The target was a DUF1798 family protein from Bacillaceae.

Target sequence: MSLQNQTNELRSSLEKLRQHYITHDKPENKKDPDFFQYVKEETTPLFEHIDQWQKEAEKFVQHREVNVHPQQVEDTAENVKLLLLHSYYIDVRRKRYMELYHSVLYVFQLIENDIANNPSLANQSH

Starting antibody Fv: VH: QVQLVQSGAEVKKPGASVKVSCKAFGYTFTNHYIHWVRQAPGQGLEWVGWINPGNGDTNYAQKFQGRVTMTRDTSISTAYMELSRLRSDDTAVYYCARSFKELGILTIWGQGTMVTVSS VL: DIQMTQSPSSVSASVGDRVTIACRASESVEIKLNWYQQRPGKAPQLLIYALFVRASGVPSRFSGSGSGTDFTLTINSLQPEDFATYYCQQYSSDPLTFGGGTKLEIK

Structure prediction before any mutation:
């Protein structure tokens, strides 16, 4: 899957996570093994997806195909992982949540803009 | 490479102070807390405290309050831990570790600095 | 302060075995539980954070599970390089606290 497609899919996933965060109350029983299993099942594919995105984004940076700093890629991957957990446990204040969310969108937009300026990258994978 | 490189081993007498350095490479130094964790010979891991390099805020384990000072120099991406009024039971390997942002998840560890306190 | 208790303090096992290591918190830490591996003479390395999330590059034979106060690290199909001491650690509140460690020895 191309970096462009992976970034678009993660953007969609982030909006769903934000809606979940905004519309849900804190879990009533954080010790409940059933709740833990639910969160694990819901988030594991997304953790795998962000790891794949990070590896691909790092390759694009290494090949100078996108103009973001390698540190921005690592930071973004960490922020998505935080958003995954915070969205279900609702354990961070809204201001901090939105800071993480907007930081991720900013880097995604930089990547998408660079790909738009070089359409041959749109379906490229490394 | 994301990496933390610590200063070399130290031998001190009781009552002295030691200052250990931890230089960060390959990431934005101010975006992650630096924690200090020690390990006495044959023992487990003991948390000493953290510093937020972005603003200099610190939090120390109560056991070390009044004897430990954590500082940083952002111009050289380096954190420091100073421990004063050393005792023989301060003999340990002292690690610095980078956290996962502000969370207490210690993702990258320095190689450790042996501090030996003996008369 | 949240006390972390690990058991057993040591375990002997053969390559290919399944090994479990227990960790108990004195009060709920929710999912805010990490596991570290420390090979002899080396710094600890993060294996698992947030109870179940494997750190990048950690093999799938390592898994974490538990519920609030009772946690387990499982190593399926033990390999020679898994020979180390394992620590749990909570980050629910400061001070961060570690379990006493479990030394895994090869028979």
């Amino acid at each position: 899957m191309s970096l462009q497609n992976q970034t678009n899919e993660l953007r969609s996933s982030l909006e769903k996570l934000r809606q979940h965060y905004i519309t849900h109350d804190k879990p009533e029983n954080k010790k409940d093994p059933d709740f833990f299993q639910y969160v694990k099942e819901e988030t594991t594919p997304l953790f795998e997806h962000i790891d794949q995105w990070q590896k691909e984004a790092e390759k694009f940076v290494q090949h100078r195909e996108v103009n973001v700093h390698p540190q921005q890629v690592e930071d973004t991957a960490e922020n998505v992982k935080l958003l995954l957990l915070h969205s279900y446990y609702i354990d961070v204040r809204r201001k901090r949540y939105m800071e993480l969310y907007h930081s991720v969108l900013y880097v995604f937009q930089l990547i998408e803009n660079d790909i738009a300026n070089n359409p041959s990258l749109a379906n490229q994978s490394h | 490479q994301v990496q933390l490189v610590q200063s070399g081993a130290e031998v001190k007498k009781p009552g002295a102070s030691v200052k250990v350095s931890c230089k960060a490479f390959g990431y934005t130094f101010t975006n992650h807390y630096i924690h200090w964790v020690r390990q006495a010979p044959g023992q487990g891991l003991e948390w000493v405290g953290w510093i937020n390099p972005g603003n200099g805020d610190t939090n120390y384990a109560q056991k070390f309050q009044g004897r430990v000072t954590m500082t940083r120099d952002t111009s050289i991406s380096t954190a420091y831990m100073e421990l004063s009024r050393l005792r023989s039971d301060d003999t340990a390997v002292y690690y610095c570790a980078r956290s996962f942002k502000e969370l207490g998840i210690l993702t990258i560890w320095g190689q450790g600095t042996m501090v030996t306190v003996s008369s | 302060d949240i006390q972390m208790t690990q058991s057993p303090s040591s375990v002997s096992a053969s390559v290919g075995d399944r090994v479990t290591i227990a960790c108990r918190a004195s009060e709920s830490v929710e999912i805010k539980l990490n596991w570290y591996q420390q090979r002899p003479g080396k710094a600890p390395q993060l294996l698992i954070y947030a109870l179940f999330v494997r750190a990048s590059g950690v093999p799938s034979r390592f898994s974490g599970s538990g519920s609030g106060t009772d946690f387990t690290l499982t190593i399926n199909s033990l390999q020679p390089e898994d020979f180390a001491t394992y620590y749990c650690q909570q980050y629910s509140s400061d001070p961060l606290t570690f379990g006493g460690g479990t030394k895994l020895e090869i028979k």

All structures and outcomes described here were predicted by computation, and none was measured in an experiment.

The first mutant changed light Ser28 to Trp and light Val53 to Leu, numbering sequentially along each chain. The serine had grazed target Lys31, and the valine had rested on target Phe47. Predicted affinity was about the same, so the starting design remained the reference. The tryptophan lay against target Lys30 and Lys31 and hydrogen-bonded to the Lys30 backbone, while the leucine kept Phe47. Light Ala50 lost target Leu85, which may have offset the added contact.

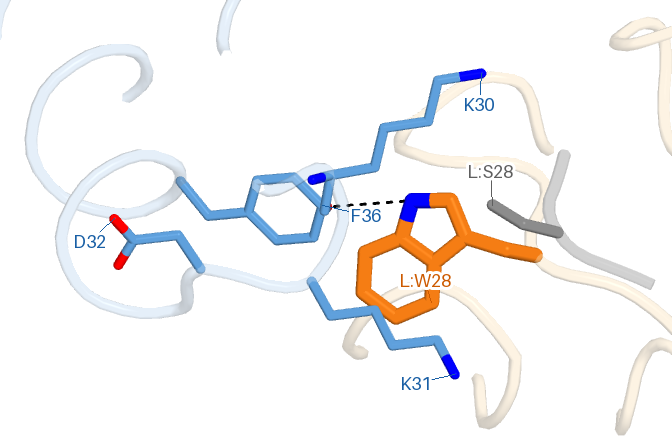
Light Ser28 to Trp near target Lys30 and Lys31, with the old side chain gray, the new one orange and target residues blue. Only one of the repeated predictions is pictured each time, with dashes for its possible hydrogen bonds; some don't hold up in repeat predictions, and the text doesn't count them.

Heavy Arg98, which formed salt bridges from CDR-H3 to target Glu74 and Glu78, was changed to Met. This mutant was predicted to bind far worse. It could not be placed reliably on the target, probably because a neutral side chain cannot replace a positive charge between two carboxylates one helical turn apart.

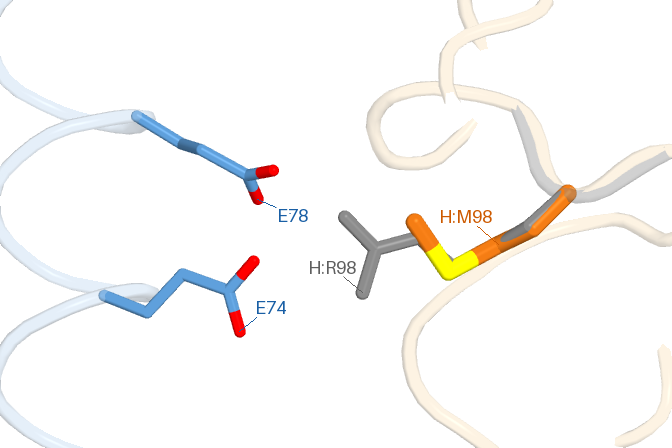
Heavy Arg98 to Met, laid onto the reference pose, with target Glu74 and Glu78.

Next came light Glu30 to Asp with light Leu51 to Ala. The glutamate had paired with target Lys30, and the leucine had leaned on target Phe36. Predicted affinity was higher, and this mutant became the reference. The aspartate kept the salt bridge, while the alanine hardly reached Phe36. Light Phe52 gained target Leu85, and light Gly64 and Ser67 formed hydrogen bonds to target Lys40 and Lys30, respectively, although some other contacts disappeared. Either shorter side chain may have let the light chain settle more favorably.

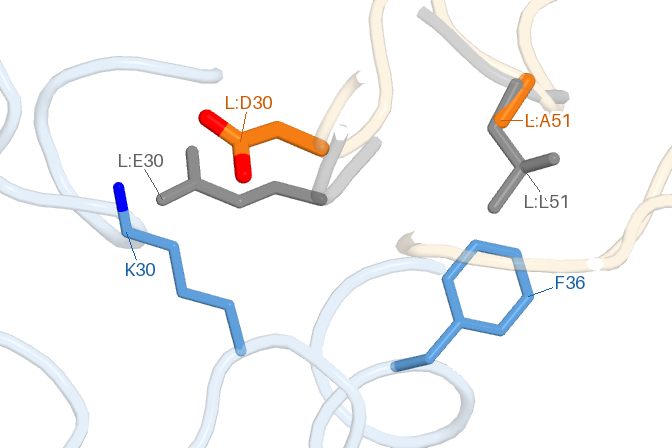
Light Glu30 to Asp and Leu51 to Ala, with target Lys30 and Phe36.

Heavy Pro53, a CDR-H2 residue with no persistent target contact, was changed to Ala. The result was a large predicted loss. The alanine did not engage the target either, but heavy Lys101 lost its salt bridge to target Glu78 and its hydrogen bond to target Asn79. The rigid proline may have supported the binding loops indirectly.

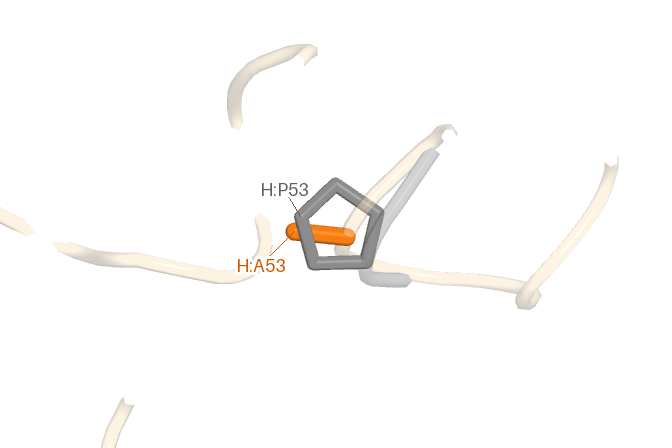
Heavy Pro53 to Ala, with the old binder laid onto the new pose and no target residue close enough to draw.

In the framework, light Tyr49, which brushed target Phe47 and Lys81, was changed to Met. The mutant was expected to be a stronger binder and took over as the reference. The methionine only skimmed Lys81, so the contacts did not explain the gain. Perhaps a flexible side chain was easier to accommodate than the ring.

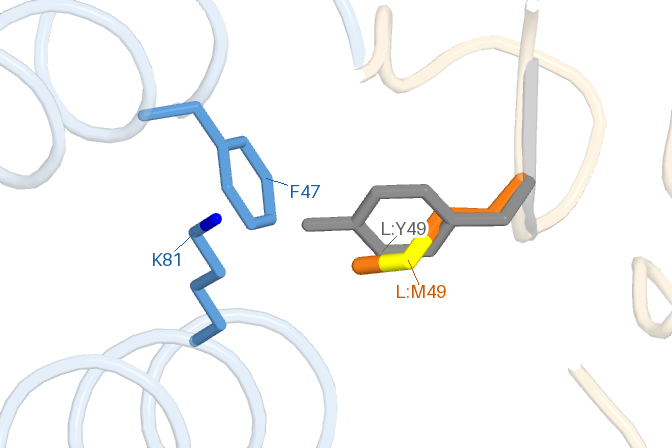
Light Tyr49 to Met beside target Phe47 and Lys81.

Heavy Glu102 to Asp was then combined with light Val53 to Ile. The glutamate had no stable partner in the reference, and the valine sat on target Phe47. By the score, the pair was far inferior. The aspartate nevertheless formed a salt bridge with target Arg96, and the isoleucine touched both Phe47 and target Leu85. Light Phe52 lost Leu85, so the isoleucine may have displaced its neighbor, though neither change was tested alone.

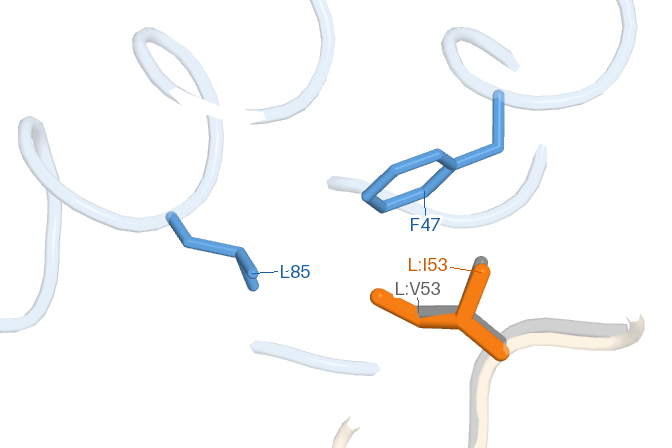
Light Val53 to Ile, with target Phe47 and Leu85.

The following mutant carried heavy Asn31 to Leu and light Asp30 to Tyr. The asparagine had made glancing contact with target Gln71 and Asp75, and the aspartate had paired with target Lys30. It was predicted to bind worse. The leucine met Gln71, and the tyrosine lay against Lys30 and target Tyr89, but this packing apparently did not repay the lost salt bridge.

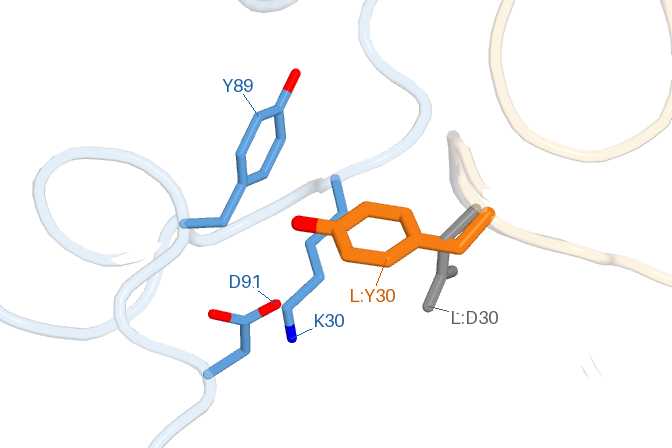
Light Asp30 to Tyr among target Lys30, Tyr89 and Asp91.

Heavy Lys101 to Phe came with light Ala51 to Gly. The lysine had formed a salt bridge to target Glu78, hydrogen-bonded to target Asn79 and lain along target Leu82; the alanine had just reached target Phe36. Predicted affinity was much lower. The phenylalanine touched the lysine's partners without either polar bond, the glycine made no lasting contact, and the binder shifted, separating light Asp30 from target Lys30. Losing the lysine's charge was a likely cause, though glycine may also have loosened CDR-L2.

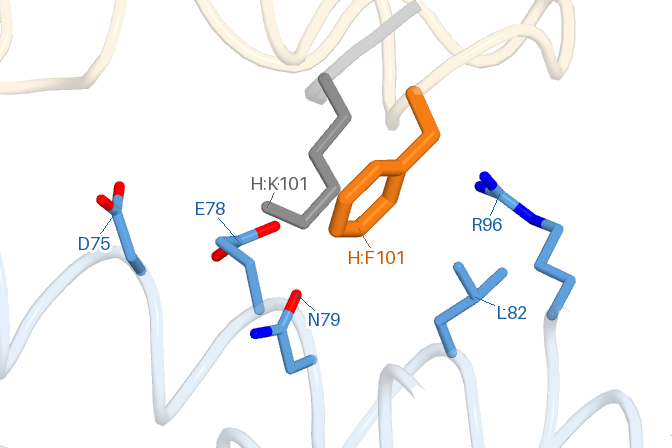
Heavy Lys101 to Phe facing target Glu78, Asn79 and Leu82.

Another mutant changed heavy Phe100 to Lys and light Phe52 to Tyr. The heavy-chain ring had covered target Glu78, Lys81 and Leu82, and the light-chain ring had nestled among target Phe36, Lys40, Phe47 and Leu85. A large predicted loss followed. The lysine hydrogen-bonded to target Asn79 and the tyrosine to target Thr43, but the binder moved and heavy Arg98 lost target Glu74. Polar groups are costly to bury, and one or both sites probably preferred a nonpolar ring.

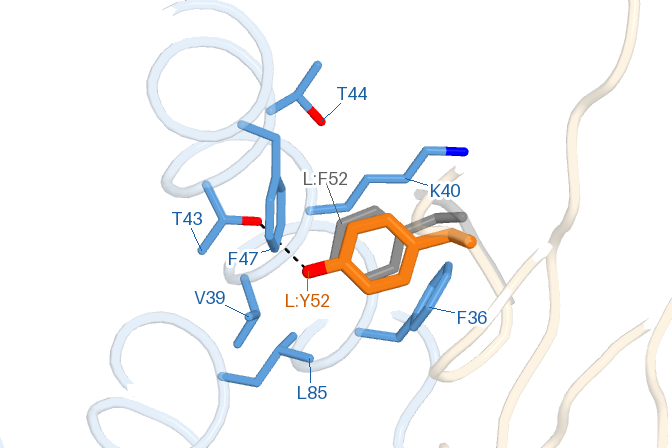
Light Phe52 to Tyr amid target Phe36, Lys40, Thr43, Phe47 and Leu85.

Light Ser28 to Glu was paired with light Ser56 to Met. Both serines had made only faint contact, the first with target Lys31 and the second with target Asp51 and Lys55. This mutant was superior by the score, and both changes passed into the reference. The glutamate formed a salt bridge with Lys31, while the methionine stretched along a target helix over Asp51, Gln54 and Lys55. Either longer side chain could have supplied the gain, despite a lost hydrogen bond between heavy Thr28 and target Gln71.

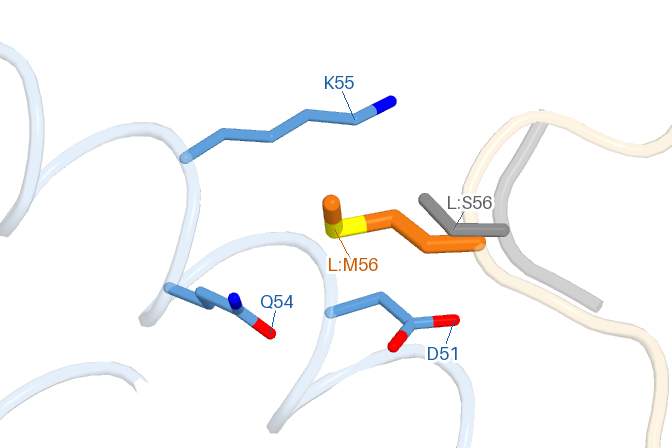
Light Ser56 to Met alongside target Asp51, Gln54 and Lys55.

Heavy Phe100 to Met was tried with light Met49 to Tyr. Both old residues had touched target Lys81, and the phenylalanine also target Glu78 and Leu82. The mutant was expected to be a weaker binder. Heavy Met100 kept Glu78 and Leu82 but let go of Lys81, which the restored tyrosine merely grazed. Thinner packing around Lys81 may have been responsible, and the reversion also undid an earlier predicted gain.

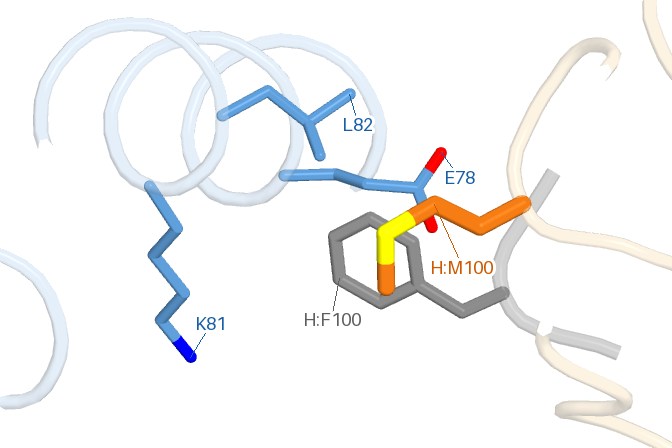
Heavy Phe100 to Met, with target Glu78, Lys81 and Leu82.

The next changes were light Ile31 to Leu and light Arg54 to Tyr. The isoleucine had sat against target Phe36 and Tyr89, and the arginine had paired with target Glu48. Predicted affinity was far lower. The leucine retained both aromatic partners, whereas the tyrosine found no steady contact. The missing salt bridge was the simplest explanation, although light Phe52 also lost target Leu85 and the leucine's different branching could have mattered.

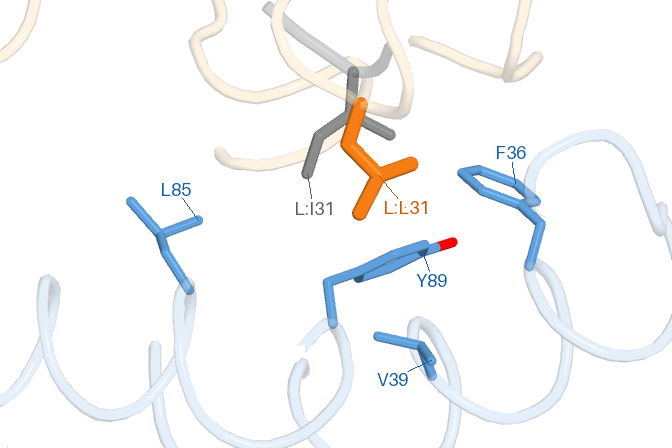
Light Ile31 to Leu near target Phe36, Val39, Leu85 and Tyr89.

Heavy Phe100 to His and light Ile31 to Val altered, respectively, the ring over target Glu78, Lys81 and Leu82 and the side chain against target Phe36 and Tyr89. The combination was predicted to bind much worse. No dependable complex emerged, so new contacts could not be read. A more polar ring and a shorter aliphatic side chain may each have reduced hydrophobic packing.

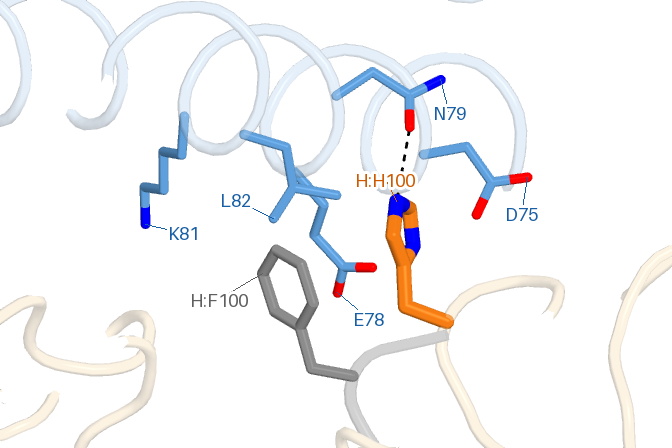
Heavy Phe100 to His, with target Glu78, Asn79, Lys81 and Leu82.

Light Ile31 to Arg was then joined with light Met49 to Tyr. The isoleucine had contacted target Phe36 and Tyr89, and the methionine target Lys81. The predicted loss was large, and the binder's position became uncertain. Arginine plausibly fitted poorly, being long and charged at an aromatic patch near the target's lysine-bearing loop, though the reversion probably contributed too.

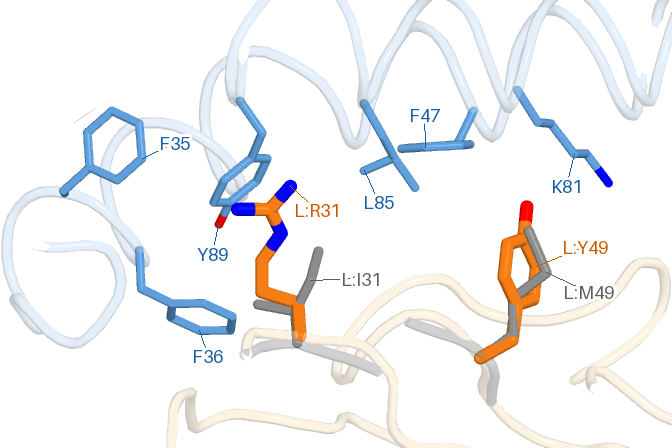
Light Ile31 to Arg and Met49 to Tyr, laid onto the reference pose, with target Phe36, Phe47, Lys81 and Tyr89.

Heavy Lys101 to Thr accompanied light Ile31 to Val. The lysine had engaged target Glu78, Asn79 and Leu82, and the isoleucine target Phe36 and Tyr89. This mutant was expected to be a far weaker binder. The valine still reached both rings, but the threonine scarcely met Glu78 and Leu82 and made neither of the lysine's polar bonds. That suggested the heavy-chain change cost more, without clearing the valine.

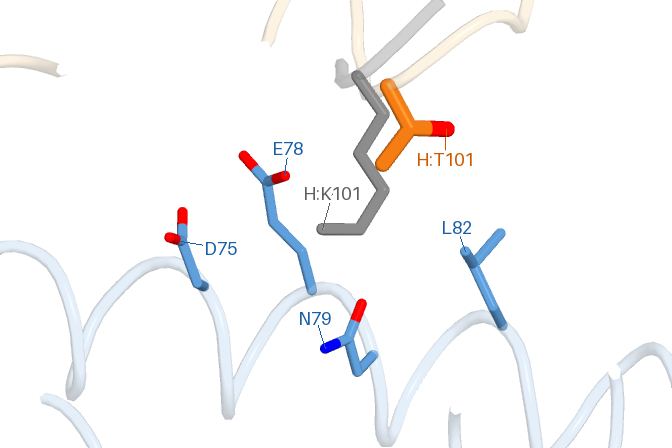
Heavy Lys101 to Thr opposite target Asp75, Glu78, Asn79 and Leu82.

Light Glu28 to Trp was combined with light Ala50 to Ile. The glutamate had held target Lys31 in a salt bridge, and the alanine had lightly touched target Leu85. The mutant was far inferior by the score. The tryptophan lay on Lys31 without pairing its charge, the isoleucine pressed against Leu85, and light Ser67 lost its hydrogen bond to the target Lys30 backbone. Since tryptophan had seemed tolerable in place of serine, the likelier costs were the lost charge and crowding at light position 50.

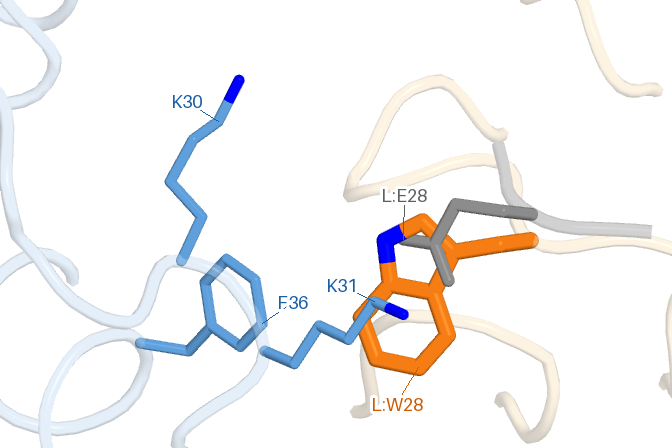
Light Glu28 to Trp near target Lys30, Lys31 and Phe36.

The best design overall was the tenth mutant, which carried light Ser28 to Glu, Glu30 to Asp, Tyr49 to Met, Leu51 to Ala and Ser56 to Met, with the heavy chain unchanged. It was predicted to bind far better than the start, and its interface was modelled with confidence.

Final design: VH: QVQLVQSGAEVKKPGASVKVSCKAFGYTFTNHYIHWVRQAPGQGLEWVGWINPGNGDTNYAQKFQGRVTMTRDTSISTAYMELSRLRSDDTAVYYCARSFKELGILTIWGQGTMVTVSS VL: DIQMTQSPSSVSASVGDRVTIACRASEEVDIKLNWYQQRPGKAPQLLIMAAFVRAMGVPSRFSGSGSGTDFTLTINSLQPEDFATYYCQQYSSDPLTFGGGTKLEIK

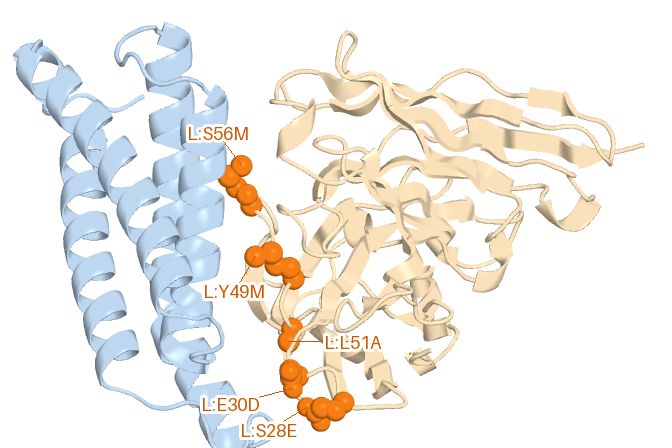
The final complex, with the target pale blue, the binder pale orange and side chains that differ from the start as orange spheres.

Against this target, the predictions favored matched charges around a hydrophobic center. The acidic helical surfaces called for long, positive side chains: heavy Arg98 for target Glu74 and Glu78, heavy Lys101 for target Glu78 and Asn79, and light Arg54 for target Glu48. The target loop bearing Lys30 and Lys31 suited acidic partners, light Asp30 and Glu28. Nonpolar packing was best served by heavy Phe100 over target Lys81 and Leu82, light Phe52 among target Phe36, Phe47 and Leu85, and light Ile31 against target Phe36 and Tyr89. Around these, the predictions preferred alanine at light positions 50 and 51, flexible methionine at light 49 and 56, and proline at heavy 53.

They argued against trading those salt bridges for bulk, putting polar groups into the hydrophobic sites, or assuming that an added contact meant a gain. Only heavy Arg98, heavy Pro53 and light Met49 were supported by single changes; the other preferences were inferred from paired changes and their modelled contacts.